A surface that mixes exposed hydrophobic side chains with charged ones poses a double problem: a binder has to cover the nonpolar patches closely without leaving nearby charges stranded away from water. The target here, a PadR N-terminal domain-containing transcription regulator from Myxococcus, offered such a site, made mostly of helices. The binder was a miniprotein of 94 residues. All structures and outcomes below were computed by a structure prediction model, and real binding may differ.

The target sequence was: MNFVTAGRELTQLWCGILGVITQDGEGYGLSIHDGLVGRGIIPKSTDPQSYLYDVLRDLEARGWLVSREVLSPEIAALRGGRPRIYYTLTDTGRLARQVLAS

The starting binder was: MAVDELYEAAEEILESFLDDEKSFRRVLRRWQRVRDRLADRAHLRPQYDAFERVMLSMRADARKPNSDRKRSYRYLFYFIFAWAERFRAKIERA

At the outset, the binder's third helix lay against the target's R62, W64, L95 and A96. Its fourth helix ran from the target's F3 and W14 across to V99 and L100, with salt bridges to the target's R8 and D58. Each round mutated the baseline, meaning the best design so far, and was judged against it.

Round 1 changed Y to S at position 78, in the fourth helix, and the variant came out behind in the prediction. The tyrosine had lain across the target's F3, G7 and L10, whereas serine reached only G7. The binder's R74 also lost touch with F3. Glycine leaves an open patch on a helix surface, which a broad ring probably covered better than a small polar group could.

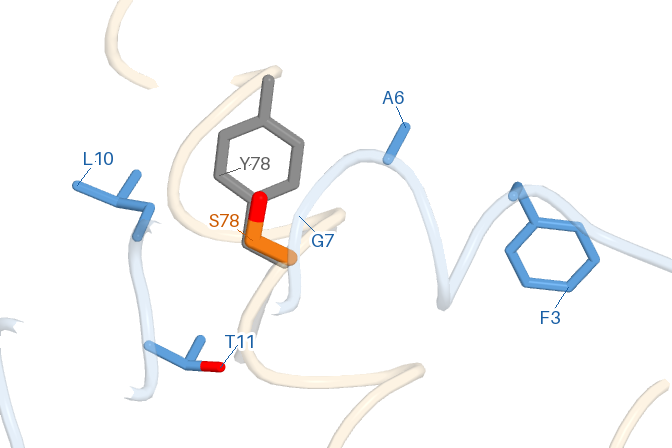
Y to S at binder position 78 near the target's F3, G7 and L10, with the old side chain in gray, the new one in orange and target residues in blue. Only one of the repeated predictions is pictured each time, with dashes for its possible hydrogen bonds; a bond that most other predictions lack is treated as absent in the text.

Round 2 combined F to L at position 51 with Y to L at position 78. By the model, this design was far less likely to bind. The binder's F51, in the third helix, had only grazed the target's V99, while Y78 had covered F3, G7 and L10. No reliable placement emerged for the variant, so the leucines had no contacts to interpret, and the loss could not be assigned to either one.

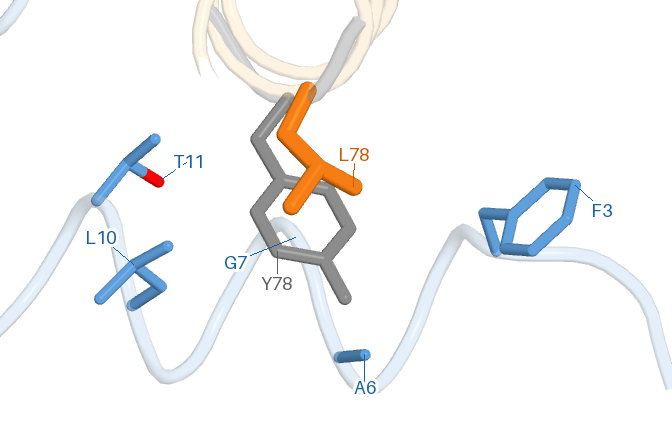
Y to L at binder position 78, with the target's F3, A6, G7, L10 and T11.

In round 3, Y to V at position 75 left the design behind in the prediction. This fourth-helix tyrosine had rested on the target's L10 and W14. Valine kept W14 and met R62 but gave up L10, and the binder's Y78 slipped off F3. The smaller side chain may have sacrificed nonpolar cover while offering nothing to the charged groups nearby.

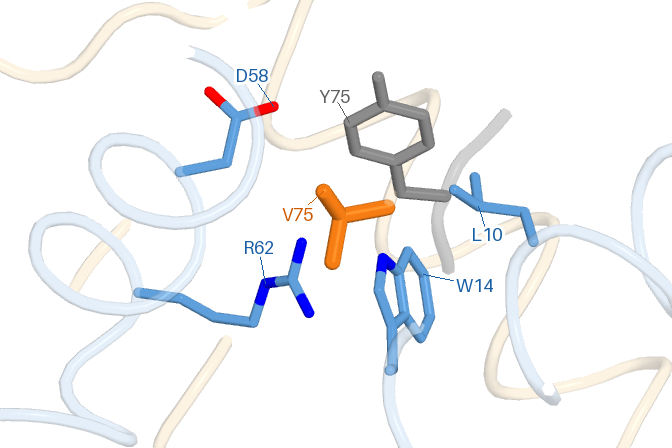
Y to V at binder position 75, with the target's L10, W14, D58 and R62.

Round 4 changed A to K at position 82, also in the fourth helix, and the model rated binding far less likely. Alanine had sat against the target's T11, and with lysine the complex could not be placed with confidence. A long, charged side chain plausibly found neither room nor enough water where a methyl group had fitted.

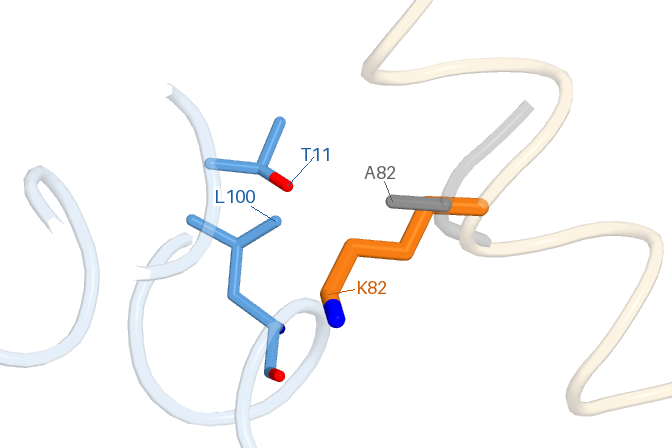
A to K at binder position 82, laid onto the earlier design's pose, with the target's T11 and L100.

Round 5 changed Y to N at position 75, and the variant came out ahead in the prediction. Like valine, asparagine left the target's L10 and touched W14 and R62, but it also formed a hydrogen bond to D58. The binder's R74 exchanged its contact with F3 for a salt bridge to the same aspartate, while the binder's M58 lost contact with R62. The comparison with valine suggested that a polar group suited this border between aromatic and charged residues. The design with N75 became the baseline.

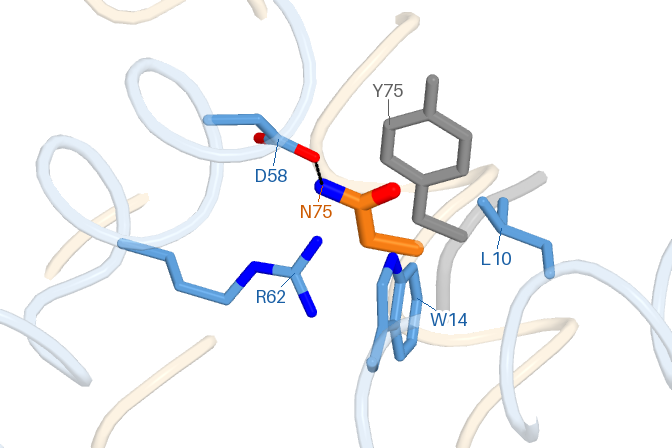
Y to N at binder position 75, with the target's L10, W14, D58 and R62.

With A to V at position 82, in round 6, the design was less likely to bind, by the model. Valine still met the target's T11, but the binder's R86 no longer lay against L100. Together with the lysine result, this implied a tight space in which even a modest increase in bulk could disturb the next turn of the helix.

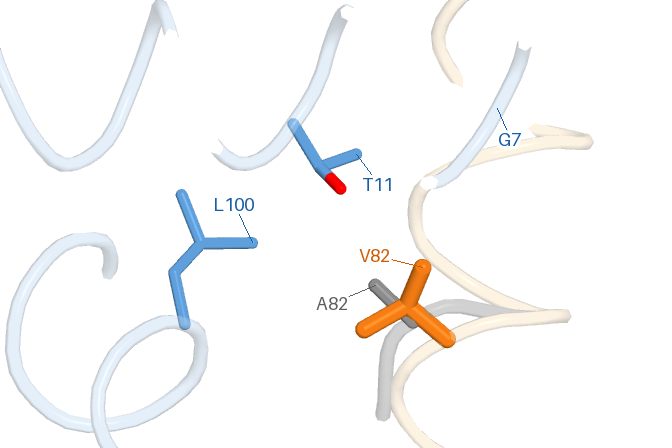
A to V at binder position 82, with the target's G7, T11 and L100.

Round 7 paired D to F at position 19, in a loop, with Q to R at position 47, in the third helix. The pair came out ahead in the prediction. Neither position held a steady contact with the target before or after. Elsewhere, the binder's E11, L14 and E15 gathered around the target's F3, while R74 and N75 lost their bonds to D58 and N75 left R62. Extra cover for the exposed phenyl ring may have outweighed those losses, but the effect was indirect and neither mutation could be credited alone. Both entered the baseline.

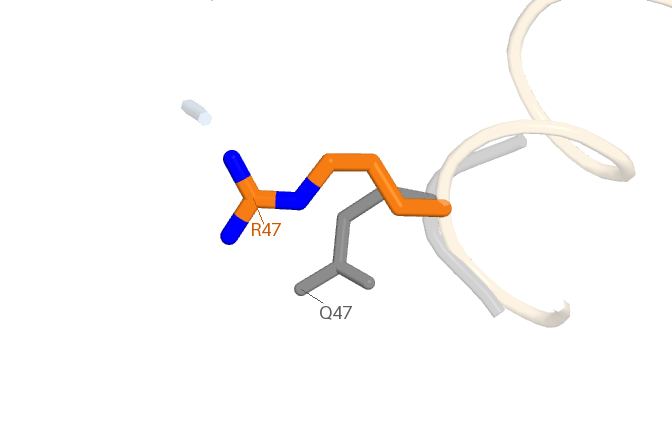
Q to R at binder position 47, with no target residue close enough to be drawn.

Round 8 changed V to F at position 54, in the third helix, and the design fell far behind in the prediction. Valine had nestled among the target's W64, L95 and A96. Phenylalanine kept L95 and A96 and reached T92 and V99, but lost W64. The binder's E11, L14 and E15 came away from F3, although F17 arrived there and R86 bonded to the backbone of the target's L100 and A101. The ring was probably too large for the valine's place and shifted the binder, a cost the new contacts did not repay.

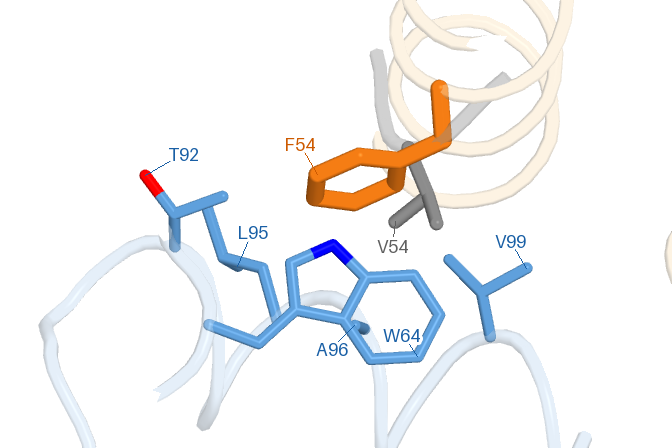
V to F at binder position 54, with the target's W64, T92, L95, A96 and V99.

In round 9, E to K at position 15, in the first helix, left the prediction about level, and the baseline stood. Both side chains leaned on the target's F3. That contact presumably used their methylene groups, which would explain why reversing the charge at the tip mattered so little.

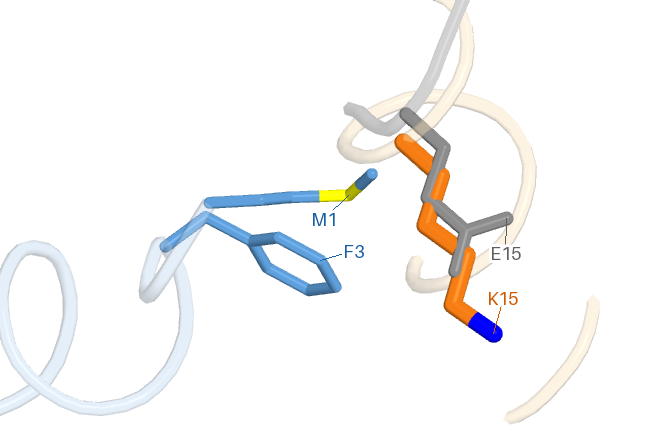
E to K at binder position 15, with the target's M1 and F3.

Round 10 changed Y to A at position 78, making binding less likely, by the model. In place of the ring's contacts with the target's F3, G7 and L10, alanine merely brushed G7 and T11. The binder's E11 and E15 also left F3, and F51 left V99. Since both a polar and a nonpolar small residue had fallen short here, the missing feature seemed to be the ring's breadth.

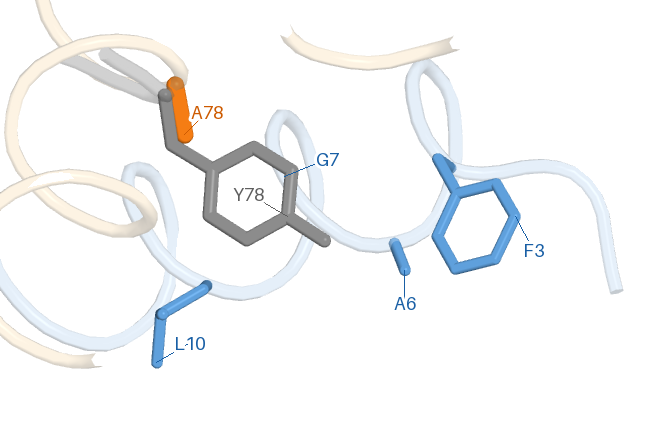
Y to A at binder position 78, with the target's F3, A6, G7 and L10.

Round 11 changed E to A at position 85, in the fourth helix, with little effect on the predicted likelihood of binding. The salt bridge to the target's R8 disappeared, and alanine made no lasting contact. Ion pairs near the rim of an interface often gain little over the hydration they replace, as may have been true here. The baseline kept its glutamate.

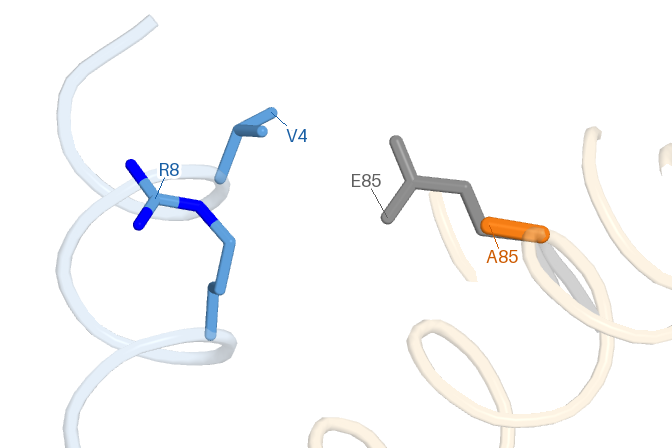
E to A at binder position 85, with the target's V4 and R8.

Round 12 combined N to D at position 75 with R to K at position 86, and the variant drew about even with the baseline in the prediction. Aspartate stayed on the target's W14 and formed a salt bridge with R62, but sat close to the like charge of D58. Arginine had hydrogen-bonded to the backbone of the target's V99 and S102, and lysine bonded to that of L100 instead. The binder's F81 lost F3. Attraction and repulsion may have cancelled at position 75, though the paired mutations left this uncertain. Neither was kept.

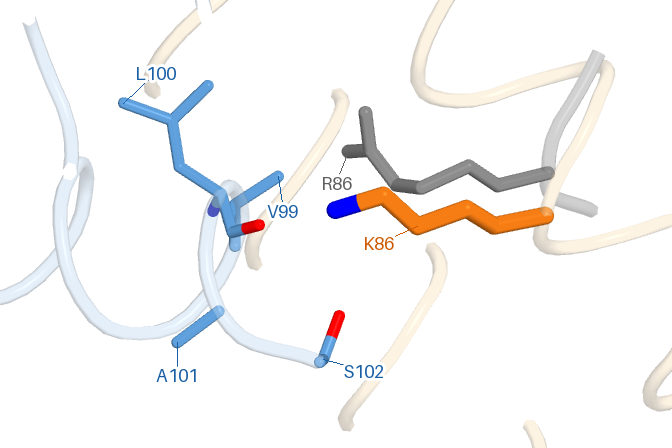
R to K at binder position 86, with the target's V99, L100, A101 and S102.

Round 13 joined V to M at position 54 with F to V at position 79, and the model found the result far less likely to bind. Methionine held the target's W64 and A96 but traded L95 for V99 and L100, the residues that the binder's F79 had covered. The new V79 lay on L10 and W14 instead. The binder's A50 left L95, D61 left R62, and R71 lost its salt bridge to D58 and approached the like charge of the target's R57. Despite new backbone hydrogen bonds to R62, the pattern suggested a binder displaced from its seat, by either mutation or both.

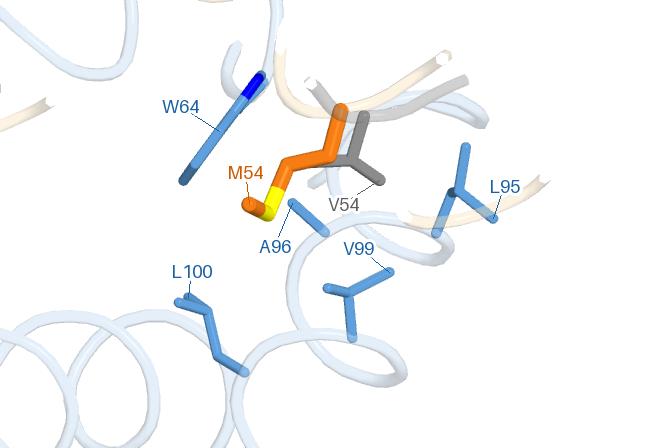
V to M at binder position 54, with the target's W64, L95, A96, V99 and L100.

In round 14, D to N at position 61, in the third helix, made no real difference to the prediction and was not retained. Both residues lay against the target's R62. Aspartate had formed no salt bridge there, so an amide of similar shape apparently served as well.

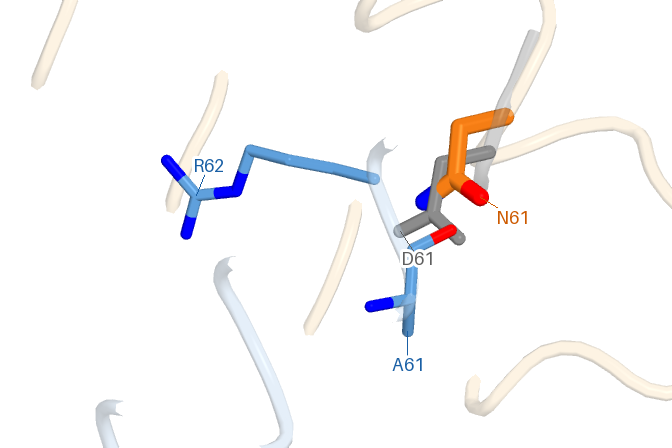
D to N at binder position 61, with the target's A61 and R62.

Round 15 changed E to Q at position 85, and the design was about as likely to bind as before, by the model. Glutamine lost the salt bridge to the target's R8 and found no stable partner. As with alanine, the ion pair appeared dispensable, and the baseline was unchanged.

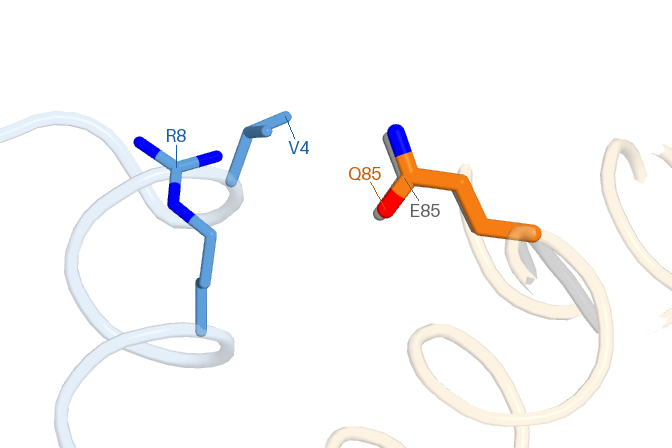
E to Q at binder position 85, with the target's V4 and R8.

Round 16 changed R to H at position 86, which came out roughly level in the prediction and was set aside. Histidine only skimmed the target's L100 and S102, without arginine's hydrogen bonds to the backbone of V99 and S102. The binder's F79 gained W64 and W83 gained V99, while Y78 lost F3. The added nonpolar packing may have made up for the missing bonds.

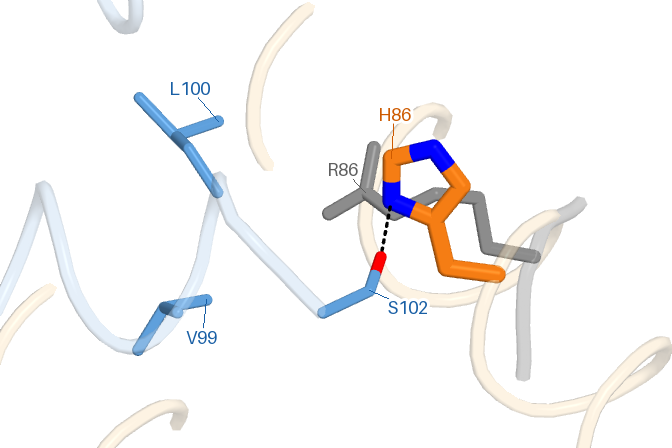
R to H at binder position 86, with the target's V99, L100 and S102.

In round 17, F to E at position 81, in the fourth helix, left the predicted chance of binding much the same. Phenylalanine had touched the target's F3 and V4, whereas glutamate scarcely reached V4, and the binder's E11, L14 and Y78 all lost F3. The contacts did not explain why so much could go at so little cost. The baseline retained F81.

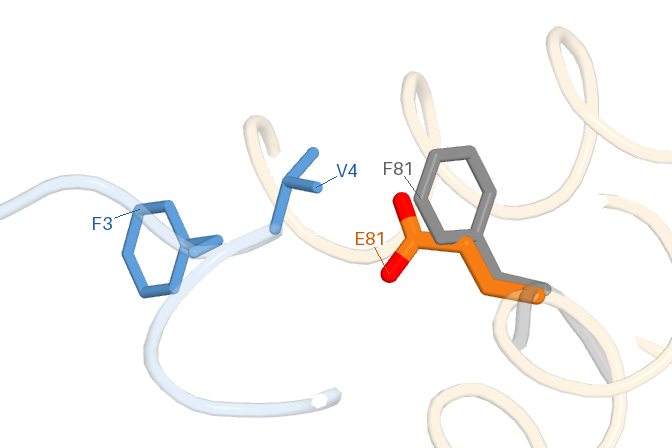
F to E at binder position 81, with the target's F3 and V4.

Round 18 combined E to Q at position 85 with R to V at position 86, and the design came out behind in the prediction. Glutamine just grazed the target's V4 and R8, with no salt bridge, and valine barely reached S102, with no hydrogen bonds to the backbone. Because Q85 alone had been neutral, the loss pointed to V86 or to the combination. Unlike arginine, lysine and histidine, valine has no polar group to offer the target's exposed chain end, and its branching suits a helix poorly.

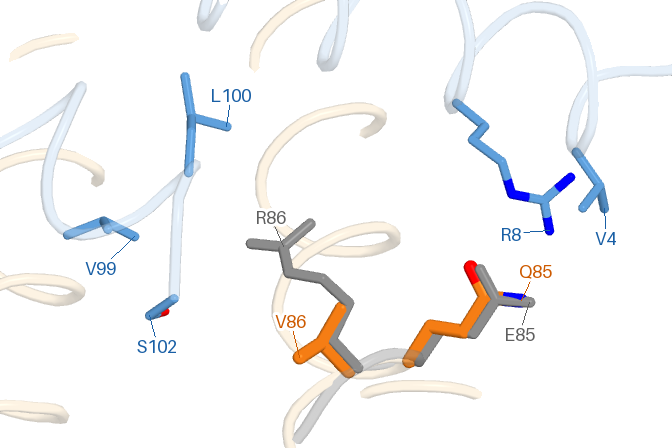
R to V at binder position 86 and E to Q at position 85, with the target's V4, R8, V99, L100 and S102.

Round 19 changed F to Q at position 17, in the loop after the first helix, and the design was more likely to bind, by the model. Phenylalanine had made no steady contact with the target, but glutamine settled against F3. The binder's F19 and R74 joined it there, replacing E11, L14 and E15, and L14 moved onto V4. The mutation may have let the loop fold around the target's ring, bringing F19 into use. This design became the baseline.

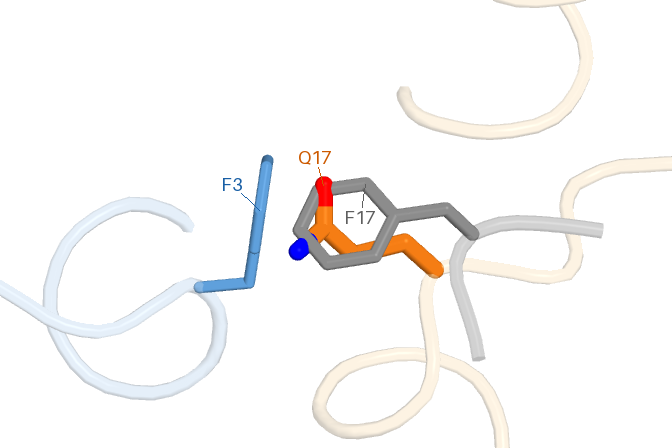
F to Q at binder position 17, with the target's F3.

The best design overall thus carried F to Q at position 17, D to F at position 19, Q to R at position 47 and Y to N at position 75. It came out far ahead of the starting binder in the prediction, with a confidently modelled interface.

Its sequence was: MAVDELYEAAEEILESQLFDEKSFRRVLRRWQRVRDRLADRAHLRPRYDAFERVMLSMRADARKPNSDRKRSYRNLFYFIFAWAERFRAKIERA

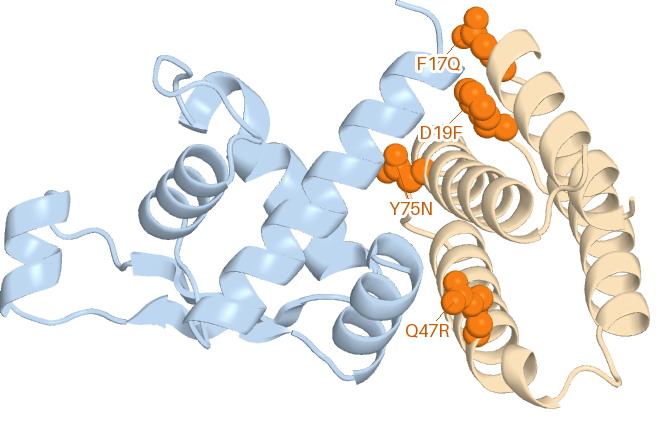
The whole final complex, with the target in pale blue, the binder in pale orange and the side chains that differ from the start as orange spheres.

For this target, the predictions favored a closely fitted nonpolar center. That meant a broad ring such as tyrosine at binder position 78, over the target's G7 and L10, alanine at 82 against T11, and a compact valine at 54 among W64, L95 and A96. The binder's F79, on the target's W64, V99 and L100, also looked worth keeping, although it was never mutated alone. Around this center, the model preferred a small polar residue such as asparagine at 75, beside the target's W14, and a loop with Q17 and F19 against F3. The binder's R47 accompanied F19 but had no demonstrated role of its own.

The rim was more permissive. Binder positions 15, 61, 81 and 85 tolerated changes in charge, and position 86 accepted the other polar side chains tried near the target's chain end. What the predictions argued against was shrinking the ring at 78, adding bulk at 54 or 82, and placing valine at 75 or, less certainly, at 86.